Interviewer: What is the target?

Designer: HmoA, a heme-degrading monooxygenase from Actinomycetes, or possibly one domain of it. Nothing here is measured: structures and outcomes alike are computed predictions.

Interviewer: The target sequence is MITLVNKVTVTGDLAEFERAHSAVAEFMRVQPGARRFQLLRSAEDPTVFVEVAEWESRDHHARALAAPGFYERAGVMRSLAEFERAMYDVVRTEEPSSGA

The starting minibinder is MKFSEKELAIIENGKEIILELVDILADDPKVEDEDVKKVAENIVAHLKSEDMYLKLKSLVEEQMKKKPEKAEAFKRALKFLEEAAEEKFGNQ

Where do they meet?

Designer: On a mostly helical stretch of the target, from R58 to R78, with strand residues R85 and M87 alongside. Nonpolar L65, F70 and Y71 lie among charged side chains. The binder faces them with its first two helices and the connecting loop. Interface residues numbered 58 and above are the target's, and every replacement is in the binder.

Interviewer: What does I17F/D35Y do?

Designer: It is expected to hurt. In the first helix, F17 keeps isoleucine's contacts with target F70 and Y71 and adds L65. In the second, Y35 trades a salt bridge to R63 for a hydrogen bond and lies against D59 and A62. These contacts don't explain the decline.

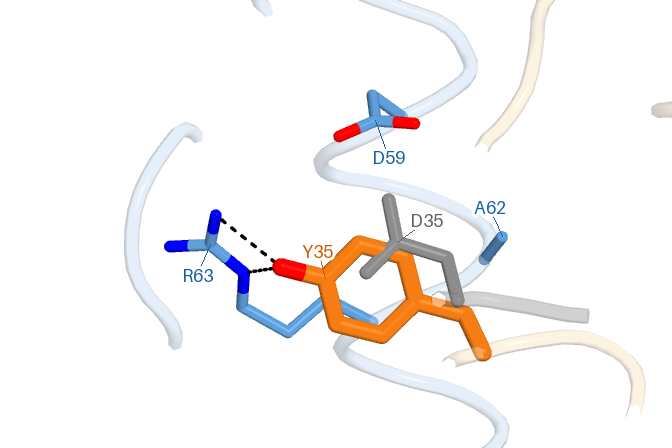
D35Y beside target D59, A62 and R63, with the old side chain gray, the new one orange and target residues blue. In every panel, a dashed line is a polar contact in that particular model; the description keeps to bonds found in a majority of the models.

Interviewer: And E20A/D27N?

Designer: The calculation strongly disfavors it. Alanine loses E20's hydrogen bond to target H61 and its contact with L65, while neutral N27 gives up the salt bridge to R58. Removing two acids from the first helix probably suits this arginine-rich surface poorly.

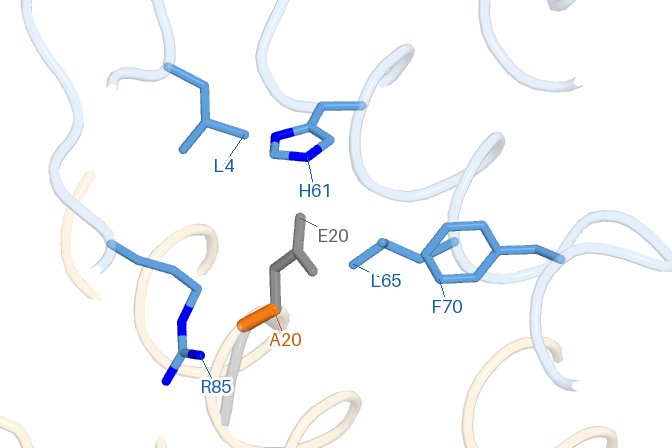
E20A with target H61, L65 and R85.

Interviewer: What about E16L/K30R?

Designer: This design is expected to be a weaker binder. L16 rests against target R78 as glutamate does, but without the complementary charge, which may matter. In the loop, K30 only grazes D59, and arginine finds no lasting partner.

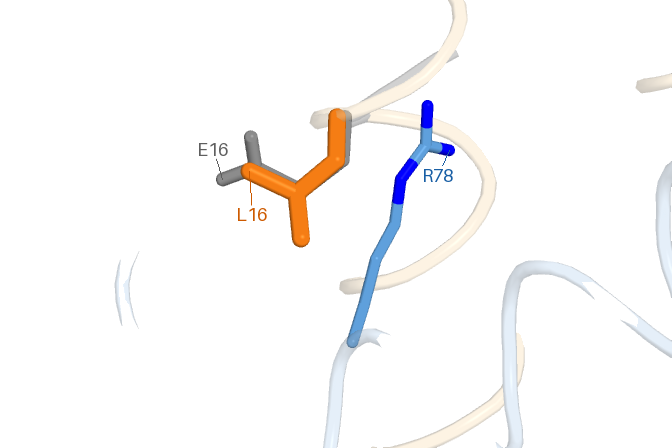
E16L with target R78.

Interviewer: How does E16G/E20D fare?

Designer: It is predicted to be damaging. D20 forms salt bridges with target R78 and R85 but loses the hydrogen bond to H61. Glycine leaves little contact with R78 and may also loosen the first helix.

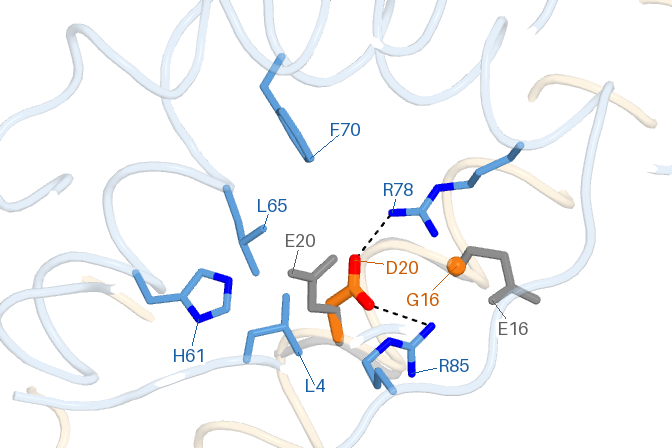
E20D and E16G with target H61, R78 and R85.

Interviewer: What happens with E12Y/E16Q/E20Y/K38R?

Designer: It is expected to hurt badly, and the binder cannot be placed reliably. In the parent sequence, E12 and K38 hardly engage the target, whereas E16 and E20 face R78 and R85. Losing those acids is a plausible cause.

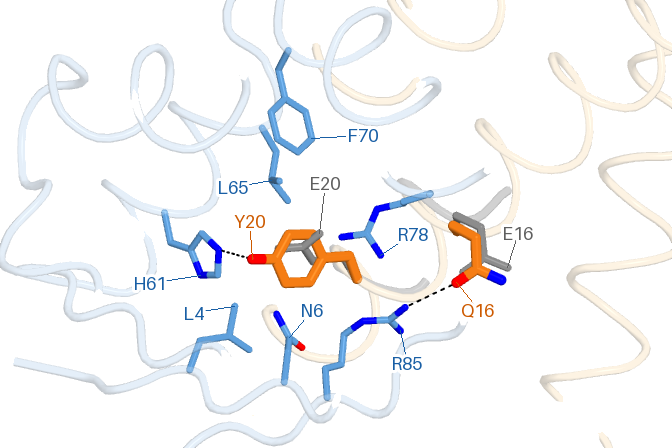
E20Y and E16Q with target H61, R78 and R85.

Interviewer: And A9K/N13K/E16R/V39A?

Designer: That is predicted to be very damaging, with no trustworthy binding arrangement. In the parent sequence, A9 has no steady partner, N13 hydrogen-bonds to target Y71's backbone, and V39 covers L65 and A66. Added positive charge near R78 could be repulsive, and alanine offers less nonpolar surface.

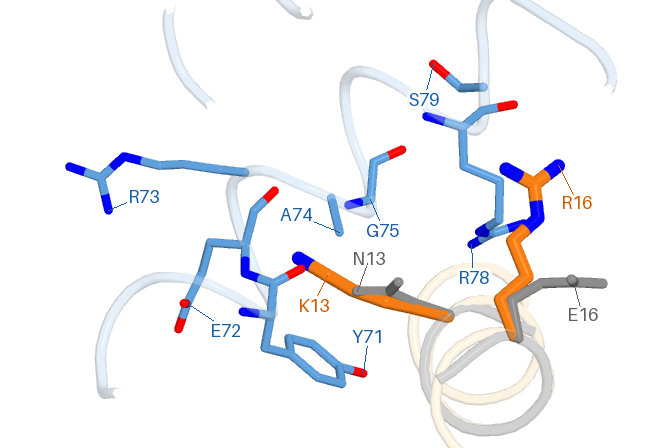
N13K and E16R laid onto the earlier design's pose, with target Y71, G75 and R78.

Interviewer: What does I24K/D27E/D28S/D35T do?

Designer: The calculation favors it, so it becomes the parent sequence. Like isoleucine, K24 lies along target R58, H61 and A62, but it exchanges L65 for M87 and hydrogen-bonds to H61, as E20 no longer does. E27 contacts R58 and M87 without the old salt bridge, and S28 stays against R58. T35 meets A62 and R63, giving up a salt bridge but removing a negative charge near D59. Elsewhere, binder E16 pairs with R85 in place of D23. No single replacement can take the credit.

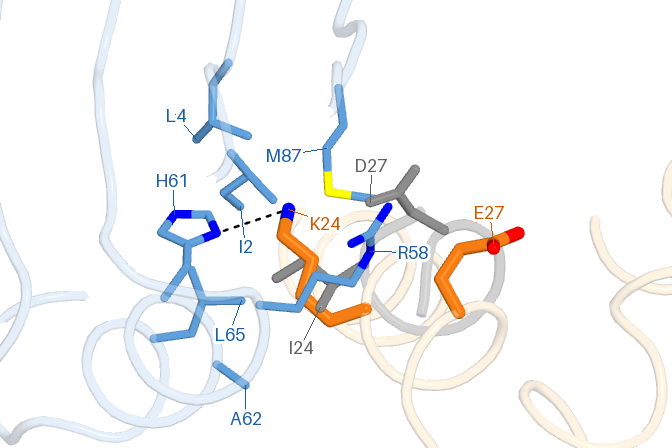
I24K and D27E with target R58, H61, A62 and M87.

Interviewer: What about V31M/N42S?

Designer: A much weaker binder is expected. In the loop, M31 still touches target D59 and A62 but lacks valine's backbone hydrogen bond to D59. In the second helix, serine loses N42's hydrogen bond to the A66 backbone, perhaps because it is too short.

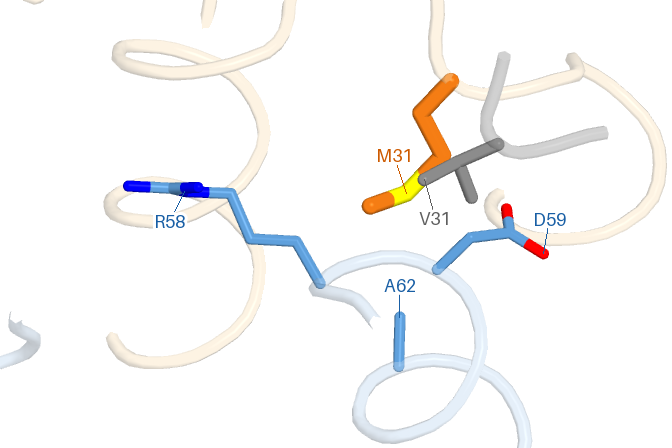
V31M with target R58, D59 and A62.

Interviewer: How does E20D/K24L/E27K/V39L compare?

Designer: It is disfavored by the calculation. Leucine cannot keep K24's hydrogen bond to target H61, though its backbone bonds to R58. K27 loses M87 and puts positive charge beside R58, which may be costly. D20 gains a salt bridge to R85 but leaves L65, and L39 keeps valine's partners.

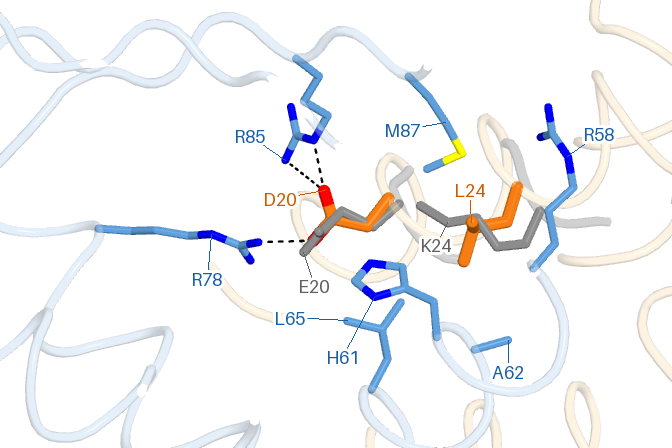
K24L and E20D with target R58, H61, R78 and R85.

Interviewer: And N13Y/I17W/V31R/I43F?

Designer: It is predicted to be severely damaging, and the binder's position becomes uncertain. In the parent sequence, N13, I17 and I43 gather around target Y71, while V31 sits against D59 and A62. Larger side chains may crowd both patches.

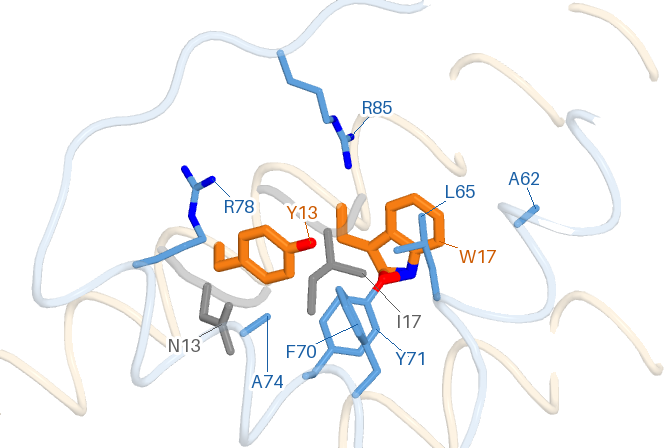
N13Y and I17W with target F70, Y71 and R78.

Interviewer: What comes of L19F/E27I/V31L/K38I?

Designer: It is expected to hurt greatly. I27 loses target M87, and L31 shifts from A62 toward R58, dropping the backbone bond to D59. Positions 19 and 38 remain marginal, so their new hydrophobic side chains probably offer little compensation.

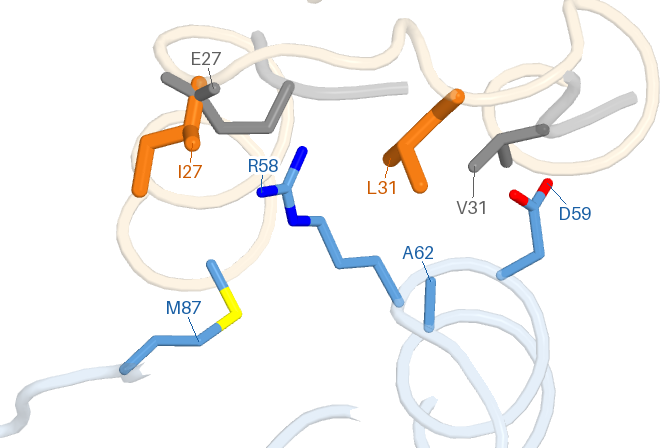
V31L and E27I with target R58, D59, A62 and M87.

Interviewer: What about L21A/K24R/E27D/V39T?

Designer: The calculation strongly disfavors it and yields no dependable placement. Although K24R and E27D preserve charge, they alter reach where the parent sequence meets target H61 and M87. L21A and V39T reduce nonpolar surface near L65. Any of these could contribute.

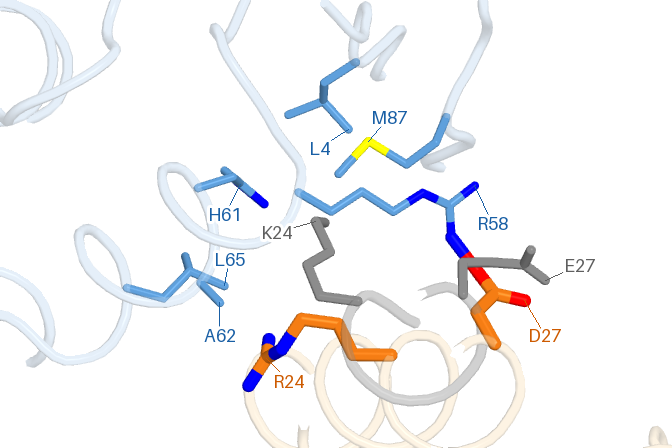
K24R and E27D with target R58, H61 and M87.

Interviewer: And E20D/L21F/E27S/K30E?

Designer: This is expected to be a far weaker binder. D20 loses the salt bridge to target R78, and S27 hydrogen-bonds to R58 but leaves M87. E30 has no stable partner. F21 presses more closely on A62 and L65, possibly displacing binder T35 and V39, which lose those contacts.

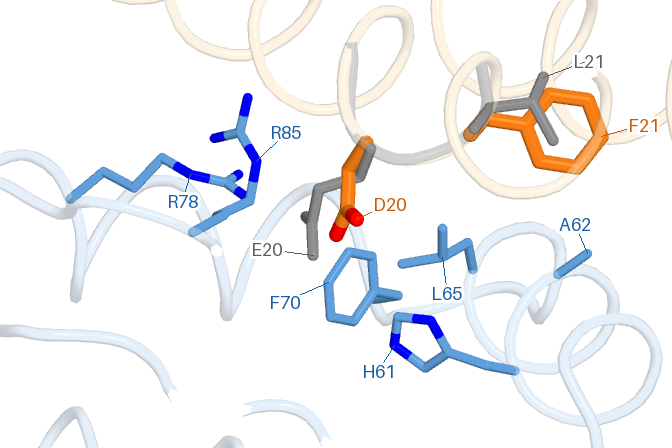
E20D and L21F with target A62, L65 and R78.

Interviewer: What does I10T/H46S do?

Designer: It is predicted to be damaging. T10 keeps the backbone hydrogen bond to target Y71. In the second helix, S46 bonds to Y71 but loses histidine's contact and hydrogen bond with E72. Smaller side chains may cover Y71 less well.

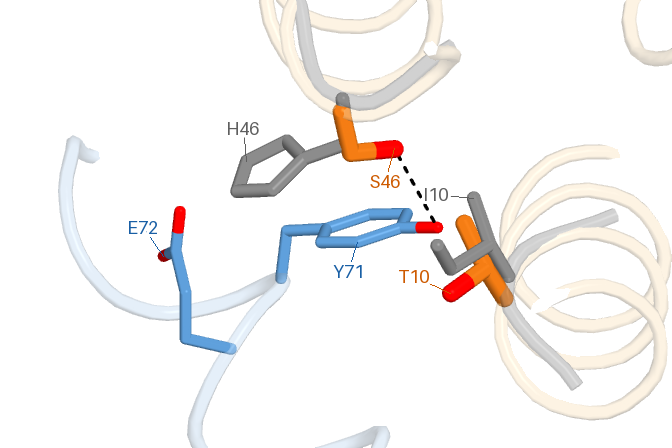
H46S and I10T with target Y71 and E72.

Interviewer: How about E20D/H46N?

Designer: It is predicted to be tolerated, with little change, and the parent sequence stays. D20 still contacts target L65 and R85 without bridging to R78. N46 keeps Y71 but loses E72, so neither lost interaction appears essential.

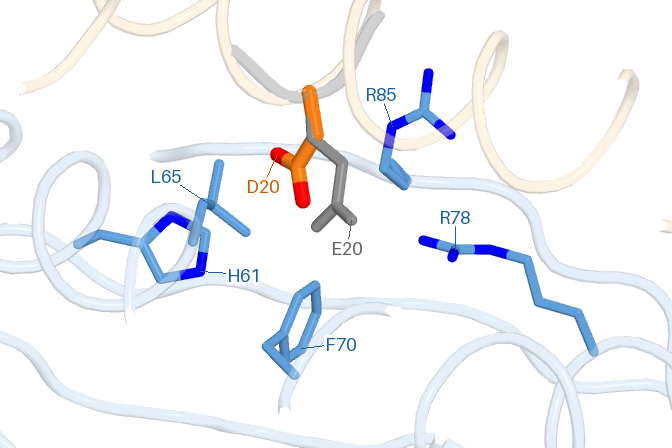
E20D with target L65, R78 and R85.

Interviewer: And E20D/S28D?

Designer: This is expected to help, and it becomes the parent sequence. D20 again keeps target L65 and R85 while losing the R78 bridge, and binder D23 regains its salt bridge to R85. D28 restores the original loop residue and touches R58, as serine does. Its negative charge may suit that arginine, although no salt bridge appears and neither replacement is tested alone.

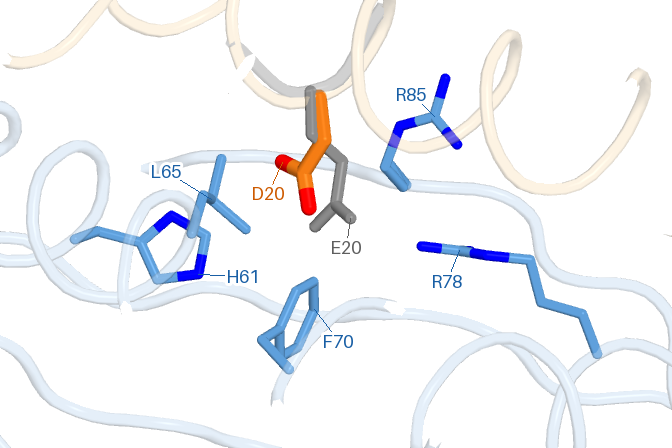
E20D with target H61, L65 and R85.

Interviewer: What happens with K24Q/E32Y/I43F/H46G?

Designer: It is expected to hurt substantially, and the binder shifts. Q24 touches only target L65, while Y32, at a formerly peripheral loop position, takes over lysine's contacts, including the H61 hydrogen bond. F43 and G46 disengage from Y71, as do binder I10 and N13. The new contacts apparently cannot compensate.

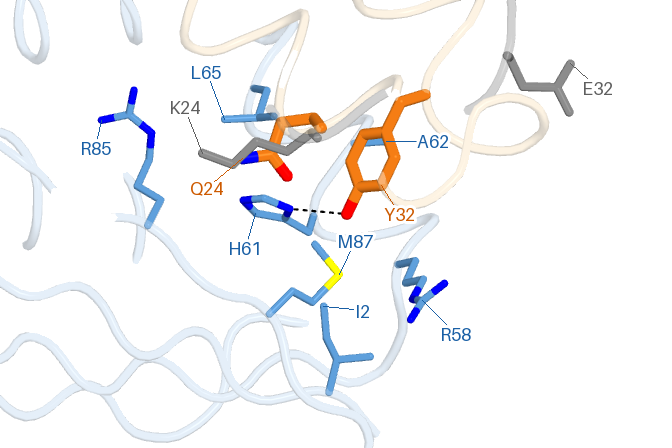
K24Q and E32Y with target R58, H61 and M87, the old binder laid onto the new pose.

Interviewer: What about E16D/V31L?

Designer: The calculation disfavors it by a wide margin. The shorter D16 still touches target R78 but loses the salt bridge to R85, as does binder D23. L31 keeps A62 and loses D59. Side-chain length may matter at either position.

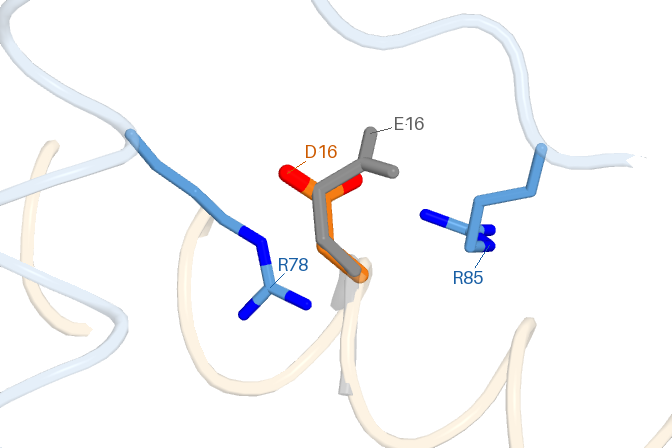
E16D with target R78 and R85.

Interviewer: Which design comes out best overall?

Designer: The one carrying E20D/I24K/D27E/D35T relative to the start. It is expected to be a much stronger binder, with a confidently predicted interface.

Its sequence is MKFSEKELAIIENGKEIILDLVDKLAEDPKVEDETVKKVAENIVAHLKSEDMYLKLKSLVEEQMKKKPEKAEAFKRALKFLEEAAEEKFGNQ

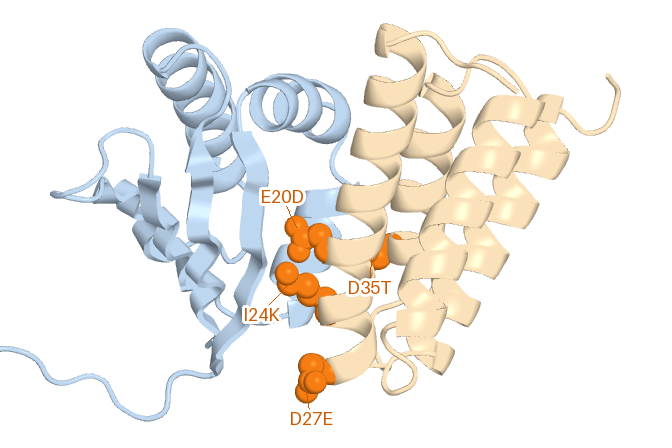
The final complex, with the target pale blue, the binder pale orange and side chains that differ from the start as orange spheres.

Interviewer: What does this target want from a binder?

Designer: The predictions favor acids facing its arginines: binder E16 and D23 pairing with target R85, aspartate or glutamate at 20, and E27 and D28 beside R58. They favor lysine at 24, whose long chain lies along R58 and M87 while it hydrogen-bonds to H61.

Around target Y71, they favor polar N13 with moderately sized hydrophobic I17 and I43, backed by I10 and H46, though asparagine appears tolerated at 46. Along target D59 to A66, they favor compact V31, T35 and V39, with N42 bonding to the backbone.

Designs that replace E16, enlarge V31, remove the acid at 20 or 27, or add aromatic bulk at the interface are consistently disfavored. Because the replacements come in groups, these preferences remain inferences about each position.